The starting design is a 70-residue helical minibinder that sits against a loop-rich surface of its target, a serine protease inhibitor from Agaricales.

Target sequence: MSLESGPYTIRNGGRAIGRAQREDRSLRPKGVFVLPPDVEPPVFDIEKLDSGNYTIKAKGAPTTQINNLVFALLIEEERAEKWQIVHIPQHGRHKYIIQANDQVNGWVAPEDPEQQILSRPLIIFPSEPPQYPPNEIFEIIPVYN

Starting binder sequence: SEEEFLADLVERLQDALKEGEREEAEKGVKFLKRKIKEIDDKSPVMKMFKKQFEEILKQLIEALKKLDEQ

Predicted structure:
Amino acid sequence: MSLESGPYTIRNGGRAIGRAQREDRSLRPKGVFVLPPDVEPPVFDIEKLDSGNYTIKAKGAPTTQINNLVFALLIEEERAEKWQIVHIPQHGRHKYIIQANDQVNGWVAPEDPEQQILSRPLIIFPSEPPQYPPNEIFEIIPVYN
Amino acid sequence: SEEEFLADLVERLQDALKEGEREEAEKGVKFLKRKIKEIDDKSPVMKMFKKQFEEILKQLIEALKKLDEQ
Repeated sequence: MSLESGPYTIRNGGRAIGRAQREDRSLRPKGVFVLPPDVEPPVFDIEKLDSGNYTIKAKGAPTTQINNLVFALLIEEERAEKWQIVHIPQHGRHKYIIQANDQVNGWVAPEDPEQQILSRPLIIFPSEPPQYPPNEIFEIIPVYN
Repeated sequence: SEEEFLADLVERLQDALKEGEREEAEKGVKFLKRKIKEIDDKSPVMKMFKKQFEEILKQLIEALKKLDEQ
């Protein structure tokens, strides 16, 4: 069953994903990062669109890809990406890949903390079912209350 | 919440105006104006909320005009 609209946390390898704890005060796009350890995971608002694609908002700002990086848009919401969120149960419960609408790029978590989430062509290991590298796998967990 | 998002946006807009960031402030004011129009004001609480942001928008527009006069 597809992901429902609502609030979620997003993790990669146990590492929380979100906008930085400190951001410059400009209205320019804000990066989405692998957060430092022990940071309380921020909440994303994920909304399912009629197309079956999703918007993913960080602190109210919809996310997009710019130059192979994931950003949250404070004032240019028309540039927001309509993400595909694909359940990959072969990798475990609550495991997903997050792809751009064109299905070329997807979210990739860098190894180091405080580095920005990439949006680049995903690596797929051919098998039945297909397998994905750990840095392309995100755990998306509903937040209640 | 959307309220928290709009409040943060206003603060960043005020900072942009204070810093003389004319193009950024203009983009932000246009965006805020659109968001305020989209506020559903069916309830008395939401009507008050929308009116409050309309007054803030007026003040931001006046500040933007003053920046242009310099």

The binder's first helix lays F5 and L13 against a nonpolar patch that includes target L74 and L27. Binder R12 reaches into the target loop running from E23 to L27, while binder D8, E11 and D15 pair with target R25. The second helix meets target L27, R28, I75 and E77.

Every structure and outcome here is a computed prediction, not a laboratory measurement. Each mutant is made from, and compared with, the best design so far, called the incumbent.

## Mutant 1: L9V

Problem: Binder L9, in the first helix, only grazes target L27, L74 and I75. Is L9V likely to strengthen binding?

Solution: Yes, likely, and this mutant becomes the incumbent. Valine grazes the same residues, and binder R12 now rests against target S26. The contacts explain little, though a compact side chain branched near the backbone may fit this space more easily.

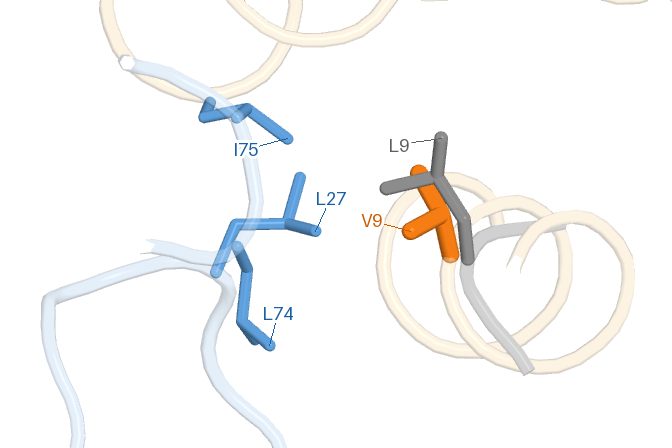
L9V beside target L27, L74 and I75, with the old side chain gray, the new one orange and target residues blue. Only one of the repeated predictions is pictured each time, with dashes for its possible hydrogen bonds; a bond that most other predictions lack is treated as absent in the text.

## Mutant 2: F5N and D8Q

Problem: In the first helix, binder F5 lies against target G60, A61 and L74, and binder D8 forms a salt bridge with target R25. How are F5N and D8Q together expected to compare with the incumbent?

Solution: Binding is likely much impaired, so both are dropped. N5 keeps target G60 and hydrogen-bonds to the L74 backbone, while Q8 hydrogen-bonds to target R19. These polar contacts probably cannot repay the loss of an aromatic ring and a charge pair.

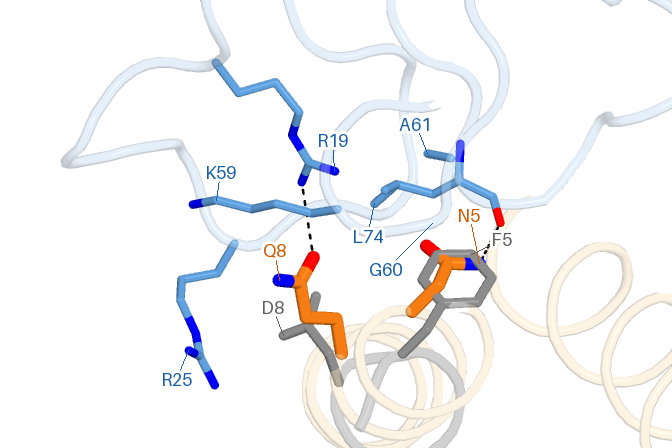
F5N and D8Q with target R19, R25, G60, A61 and L74.

## Mutant 3: R12N and A16V

Problem: Binder R12 pairs with target E23, hydrogen-bonds to the D24 and S26 backbones, and lies along R25, S26, L27 and L74, despite positive charges nearby. Binder A16, a turn along, has no lasting contact. What do R12N and A16V do to affinity?

Solution: They sharply reduce predicted affinity, and the incumbent stays. N12 retains only target S26 and L74, V16 meets target L27, and binder F31 and K35 lose target E77. Asparagine is probably too short to span the loop, although valine may share the blame.

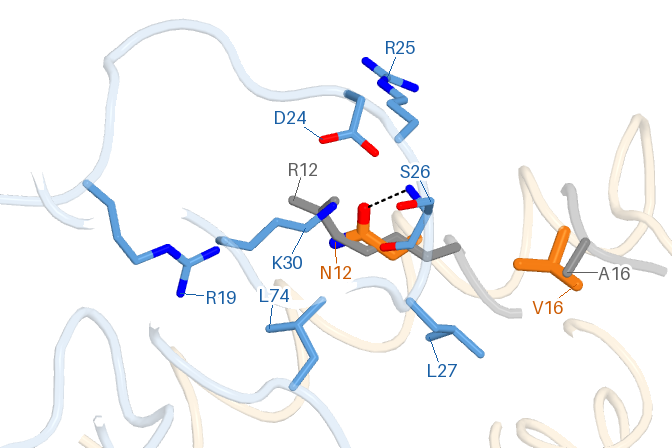
R12N and A16V with target D24, R25, S26, L27 and L74.

## Mutant 4: V9M and L13M

Problem: Binder V9 skims target L27, L74 and I75, and binder L13, a turn away, rests on L27. What is the likely effect of V9M with L13M?

Solution: Likely a loss in binding, so neither is kept. M9 presses on target L74 and M13 stays on L27, but binder R12 loses its salt bridge to target E23 and its packing against S26. The long, flexible methionines may unsettle the neighboring arginine.

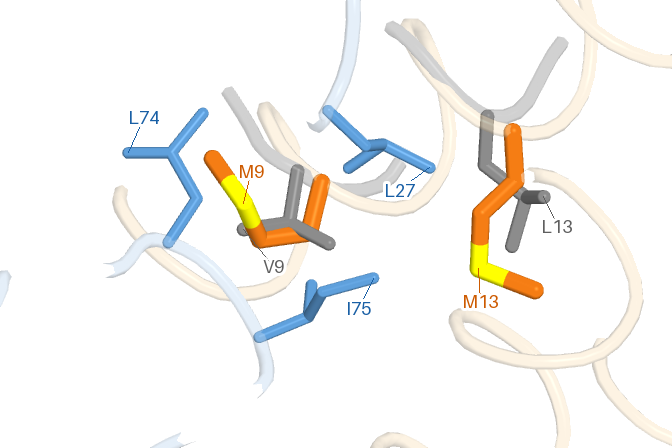
V9M and L13M with target L27, L74 and I75.

## Mutant 5: D8Q

Problem: Binder D8 offers its negative charge to target R25. Is D8Q alone likely to strengthen binding?

Solution: No, it probably weakens it, and D8 stays. Glutamine hydrogen-bonds to target R19 and the K59 backbone, but the salt bridge is gone. An acid seems to suit this basic region better than a neutral amide. The milder loss than in mutant 2 suggests that F5N also does harm there.

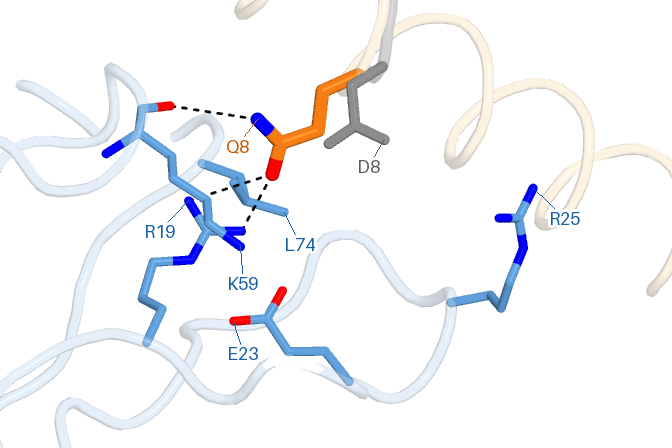
D8Q with target R19, R25 and K59.

## Mutant 6: E11D and M46G

Problem: Binder E11, in the first helix, pairs with target R25, while binder M46, in the third, makes no regular contact. What outcome is expected from E11D with M46G?

Solution: Binding is likely comparable to that of the incumbent, which is retained. D11 still pairs with target R25, so a shorter acid appears sufficient, and G46 remains outside the interface. Binder R12 stops packing against target S26 at no evident cost.

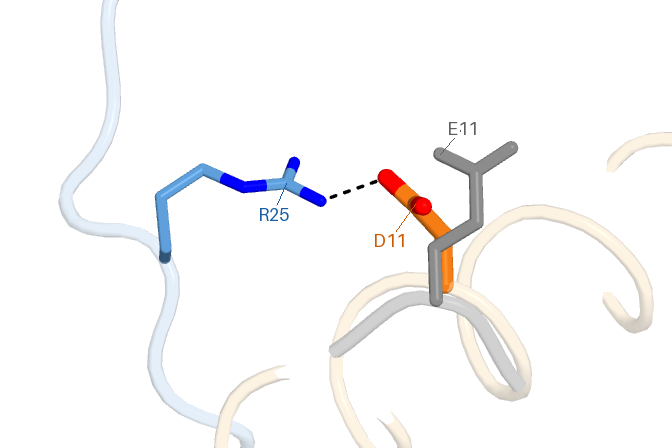
E11D beside target R25.

## Mutant 7: E24Y and R34K

Problem: In the second helix, binder E24 touches target L27, hydrogen-bonds to its backbone and pairs with R28. Binder R34 pairs with target E77. What happens to affinity with E24Y and R34K?

Solution: Predicted affinity stays about level, and neither is adopted. Y24 lies against target L27 and R28, K34 preserves the bridge to target E77, and binder E21 takes up the pairing with R28. These replacements plausibly balance what is lost.

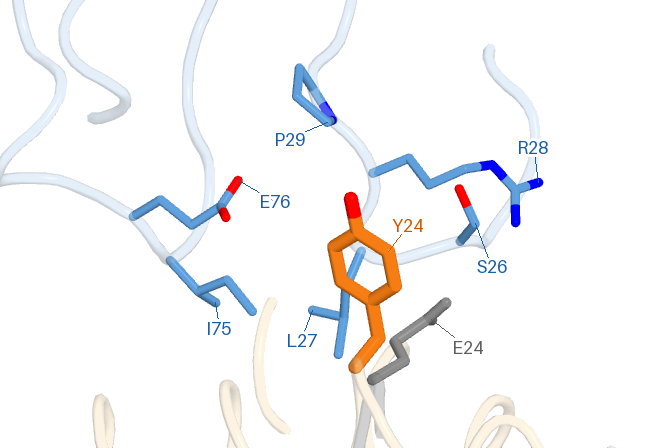
E24Y with target S26, L27 and R28.

## Mutant 8: Q14K and S43M

Problem: Neither binder Q14, in the first helix, nor binder S43, in a loop, touches the target consistently. What is the likely effect of Q14K with S43M?

Solution: Likely no real change in binding, so the incumbent stands. Neither new side chain engages the target. The bridge from binder E11 to target R25 disappears, suggesting that it contributes little.

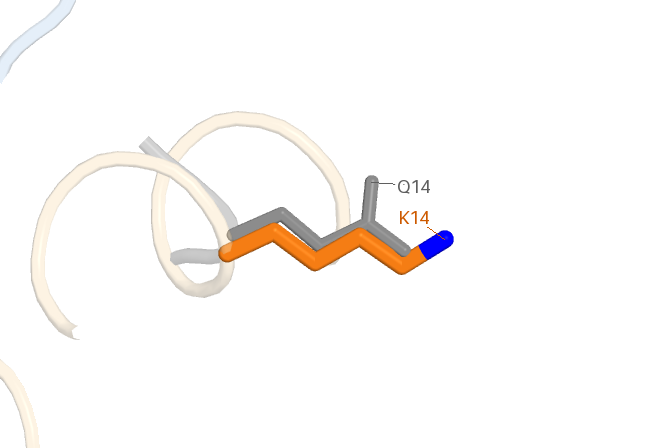
Q14K, with no target residue near enough to draw.

## Mutant 9: E24N and R34T

Problem: Binder E24 engages target L27 and R28, and binder R34 bridges to target E77. Are E24N and R34T likely to strengthen binding?

Solution: No, they probably weaken it, and both are discarded. N24 keeps only its packing against target L27, and T34 has no stable contact. Unlike in mutant 7, both salt bridges vanish without replacement. That may explain the loss, though the cost cannot be assigned to either mutation.

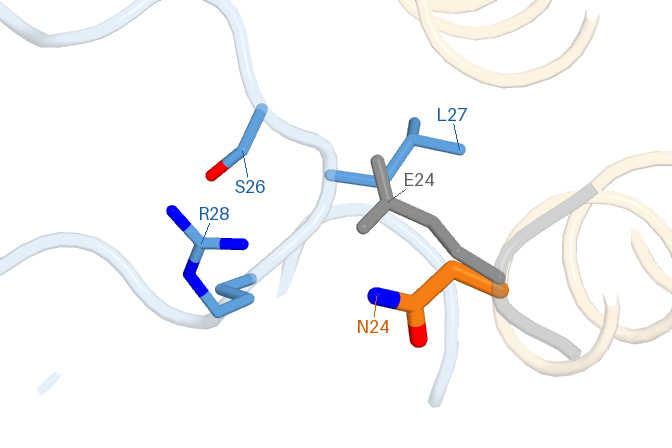
E24N with target S26, L27 and R28.

## Mutant 10: V9M

Problem: Binder V9 sits lightly against target L27, L74 and I75. How is V9M alone expected to compare with the incumbent?

Solution: Binding is likely impaired, and the mutation is dropped. M9 contacts target L74, but binder F5 loses target A61 and L74, and binder R12 again loses target E23. Methionine seems to gain its contact at its neighbors' expense, which could also account for mutant 4.

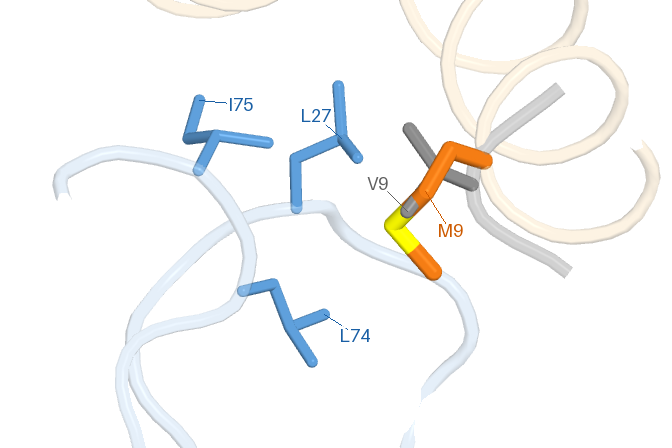
V9M with target L27, L74 and I75.

## Mutant 11: V9F

Problem: V9F puts an aromatic ring where binder V9 brushes target L27, L74 and I75. What does it do to affinity?

Solution: It greatly reduces predicted affinity, so the incumbent remains. F9 packs against all of those residues, so the contacts alone do not explain the drop. A rigid ring may be too bulky to let the helix settle comfortably.

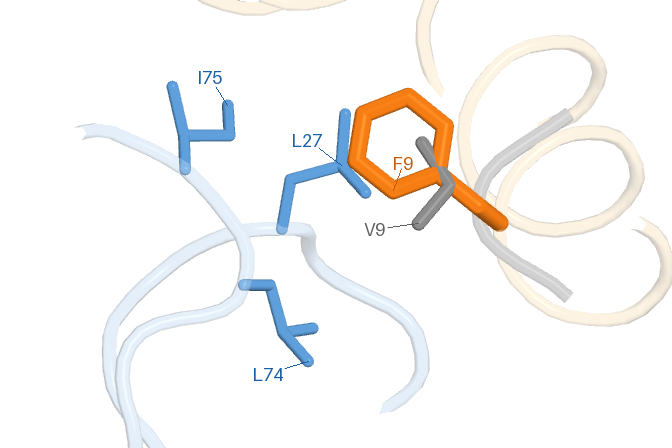
V9F with target L27, L74 and I75.

## Mutant 12: F31W

Problem: Binder F31, in the second helix, rests against target I75 and E77. What is the likely effect of F31W?

Solution: Likely a loss in binding, and F31 stays. Tryptophan keeps target I75 and hydrogen-bonds to E77 and the L74 backbone. The larger ring may fit less well, and new hydrogen bonds need not help when they replace bonds to water.

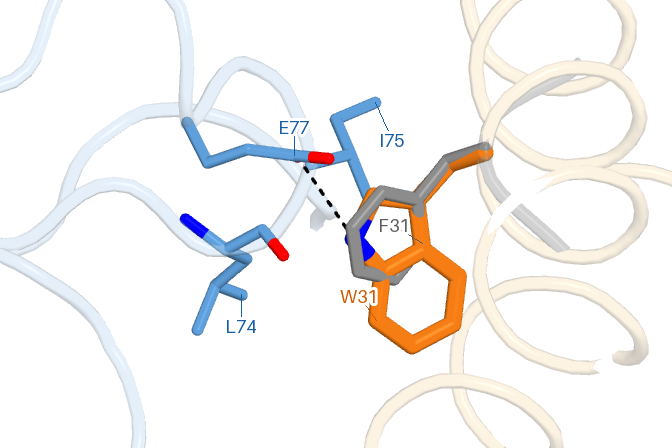
F31W with target L74, I75 and E77.

## Mutant 13: F5Y and E11Y

Problem: Binder F5 covers target G60, A61 and L74, and binder E11 pairs with target R25. Are F5Y and E11Y likely to strengthen binding?

Solution: No, they are probably neutral, and neither is carried forward. Y5 touches target G60 and hydrogen-bonds to the L74 backbone, while Y11 hardly reaches target R25. Binder R12 and D15 lose their salt bridges, perhaps offset by binder V9 and K27 meeting target I75 and E76. Y5 has the same partners as N5 in mutant 2, hinting that the ring itself matters.

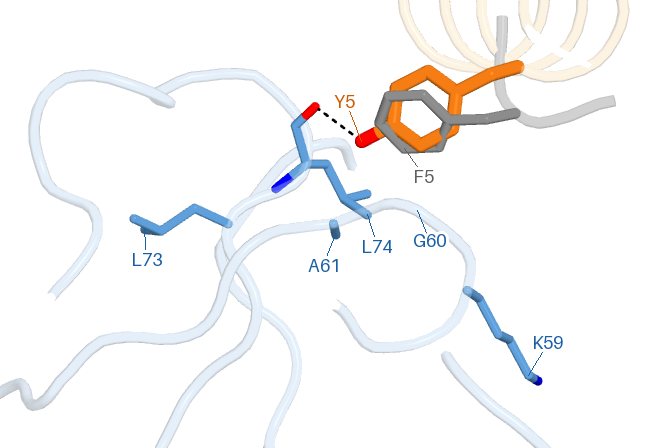
F5Y with target G60, A61 and L74.

## Mutant 14: E11D and R12N

Problem: Binder E11 bridges to target R25, and binder R12 stretches along the target loop from E23 to L27. What outcome is expected from E11D with R12N?

Solution: Binding is likely impaired, leaving the incumbent in place. D11 only brushes target R25. N12 touches target R25, S26 and L27 but lacks arginine's salt bridge and backbone hydrogen bonds. Since E11D is tolerated in mutant 6, R12N is the likelier cause.

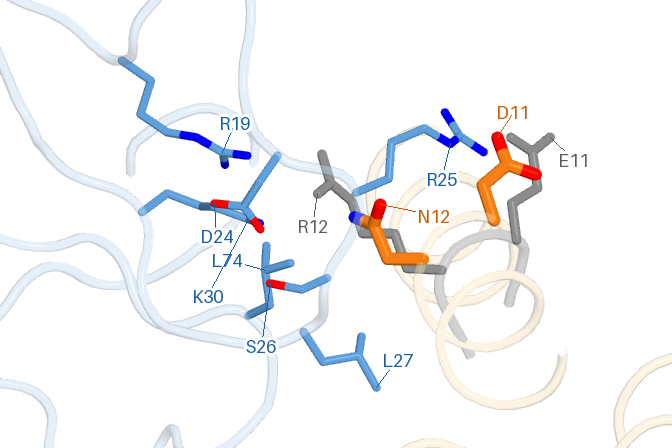
R12N and E11D with target D24, R25, S26 and L27.

## Mutant 15: V9I and D15N

Problem: Binder V9 makes glancing contact with target L27, L74 and I75, and binder D15, on the same helix, pairs with target R25. What do V9I and D15N do to affinity?

Solution: They raise predicted affinity, and this mutant becomes the incumbent. I9 packs against target L27, L74 and I75, while N15 rests on target R25 without a salt bridge. Isoleucine keeps valine's branching and adds one carbon, plausibly filling the space without crowding, but neither mutation is tested alone.

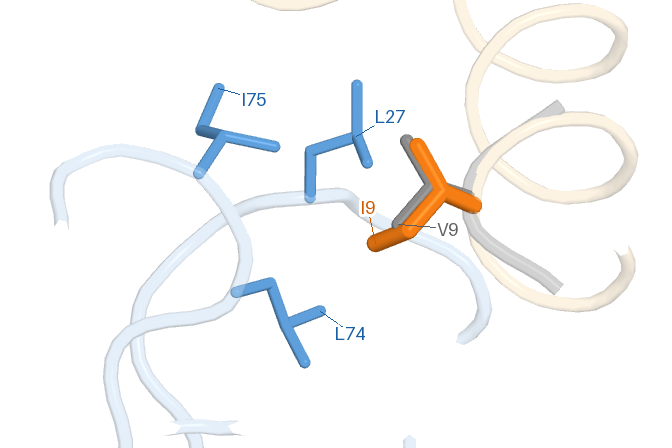
V9I with target L27, L74 and I75.

## Mutant 16: K18E

Problem: Binder K18, in the first helix, has no persistent partner on the target. What is the likely effect of reversing its charge with K18E?

Solution: Likely no real change in binding, so K18 stays. E18 finds no partner either, and is probably too far from the target for its charge to matter.

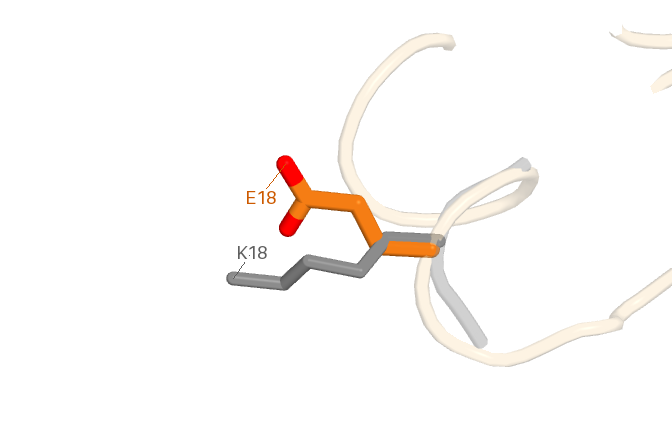
K18E, with no target residue close enough to show.

## Mutant 17: I9W

Problem: Binder I9 nestles against target L27, L74 and I75. Is I9W likely to strengthen binding?

Solution: No, it probably weakens it severely, and I9 stays. W9 touches target L74 and hydrogen-bonds to its backbone but gives up L27 and I75, while binder F5 loses target A61 and L74. The large ring probably fails to fit and displaces its neighbor.

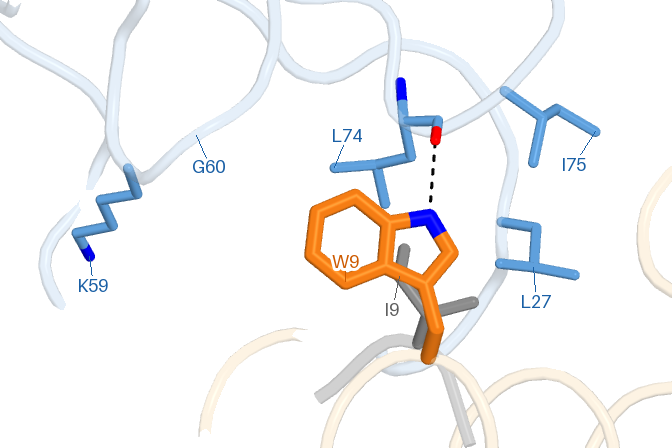
I9W with target L27, K59, G60, L74 and I75.

## What the target wants

The best design overall is mutant 15, which differs from the start by L9I and D15N. It is predicted to bind far better than the starting design, and its interface is modelled with confidence.

Final binder sequence: SEEEFLADIVERLQNALKEGEREEAEKGVKFLKRKIKEIDDKSPVMKMFKKQFEEILKQLIEALKKLDEQ

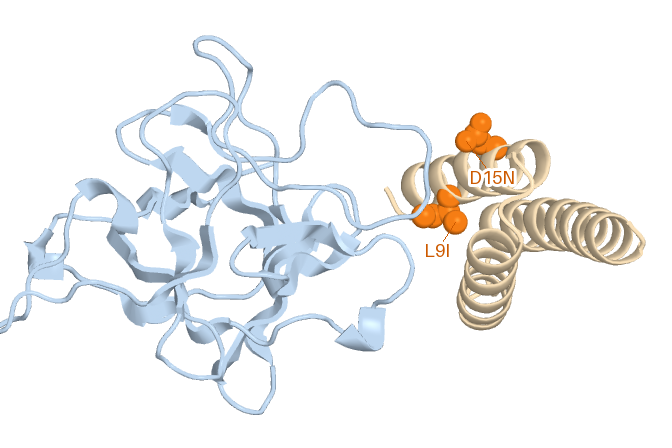
The final complex, with the target pale blue, the binder pale orange and the side chains changed by L9I and D15N as orange spheres.

The predictions favor close nonpolar packing over target L27, L74 and I75. Binder position 9 does best with a modest side chain branched at the beta carbon: valine, or isoleucine as tested alongside N15. Leucine and methionine fare worse there, and phenylalanine and tryptophan much worse. Around it, the favored design has an aromatic ring at 5, leucine at 13 and phenylalanine rather than tryptophan at 31.

Among the binder's polar positions, the predictions favor arginine at 12, long enough to reach target E23 and the loop backbone. They also favor aspartate over glutamine at 8, although its bridge to target R25 is absent from the final model. Binder positions 24 and 34 tolerate change when charge pairing with target R28 and E77 is maintained, while binder K27 and K35 add bridges to target E76 and E77.

The binder's acids at 11 and 15 appear dispensable, and the mutations at its noncontacting positions 14, 18, 43 and 46 bring no predicted gain. The changes to avoid are excess bulk in the nonpolar patch and short, neutral polar residues in place of binder F5, R12, or E24 and R34 together.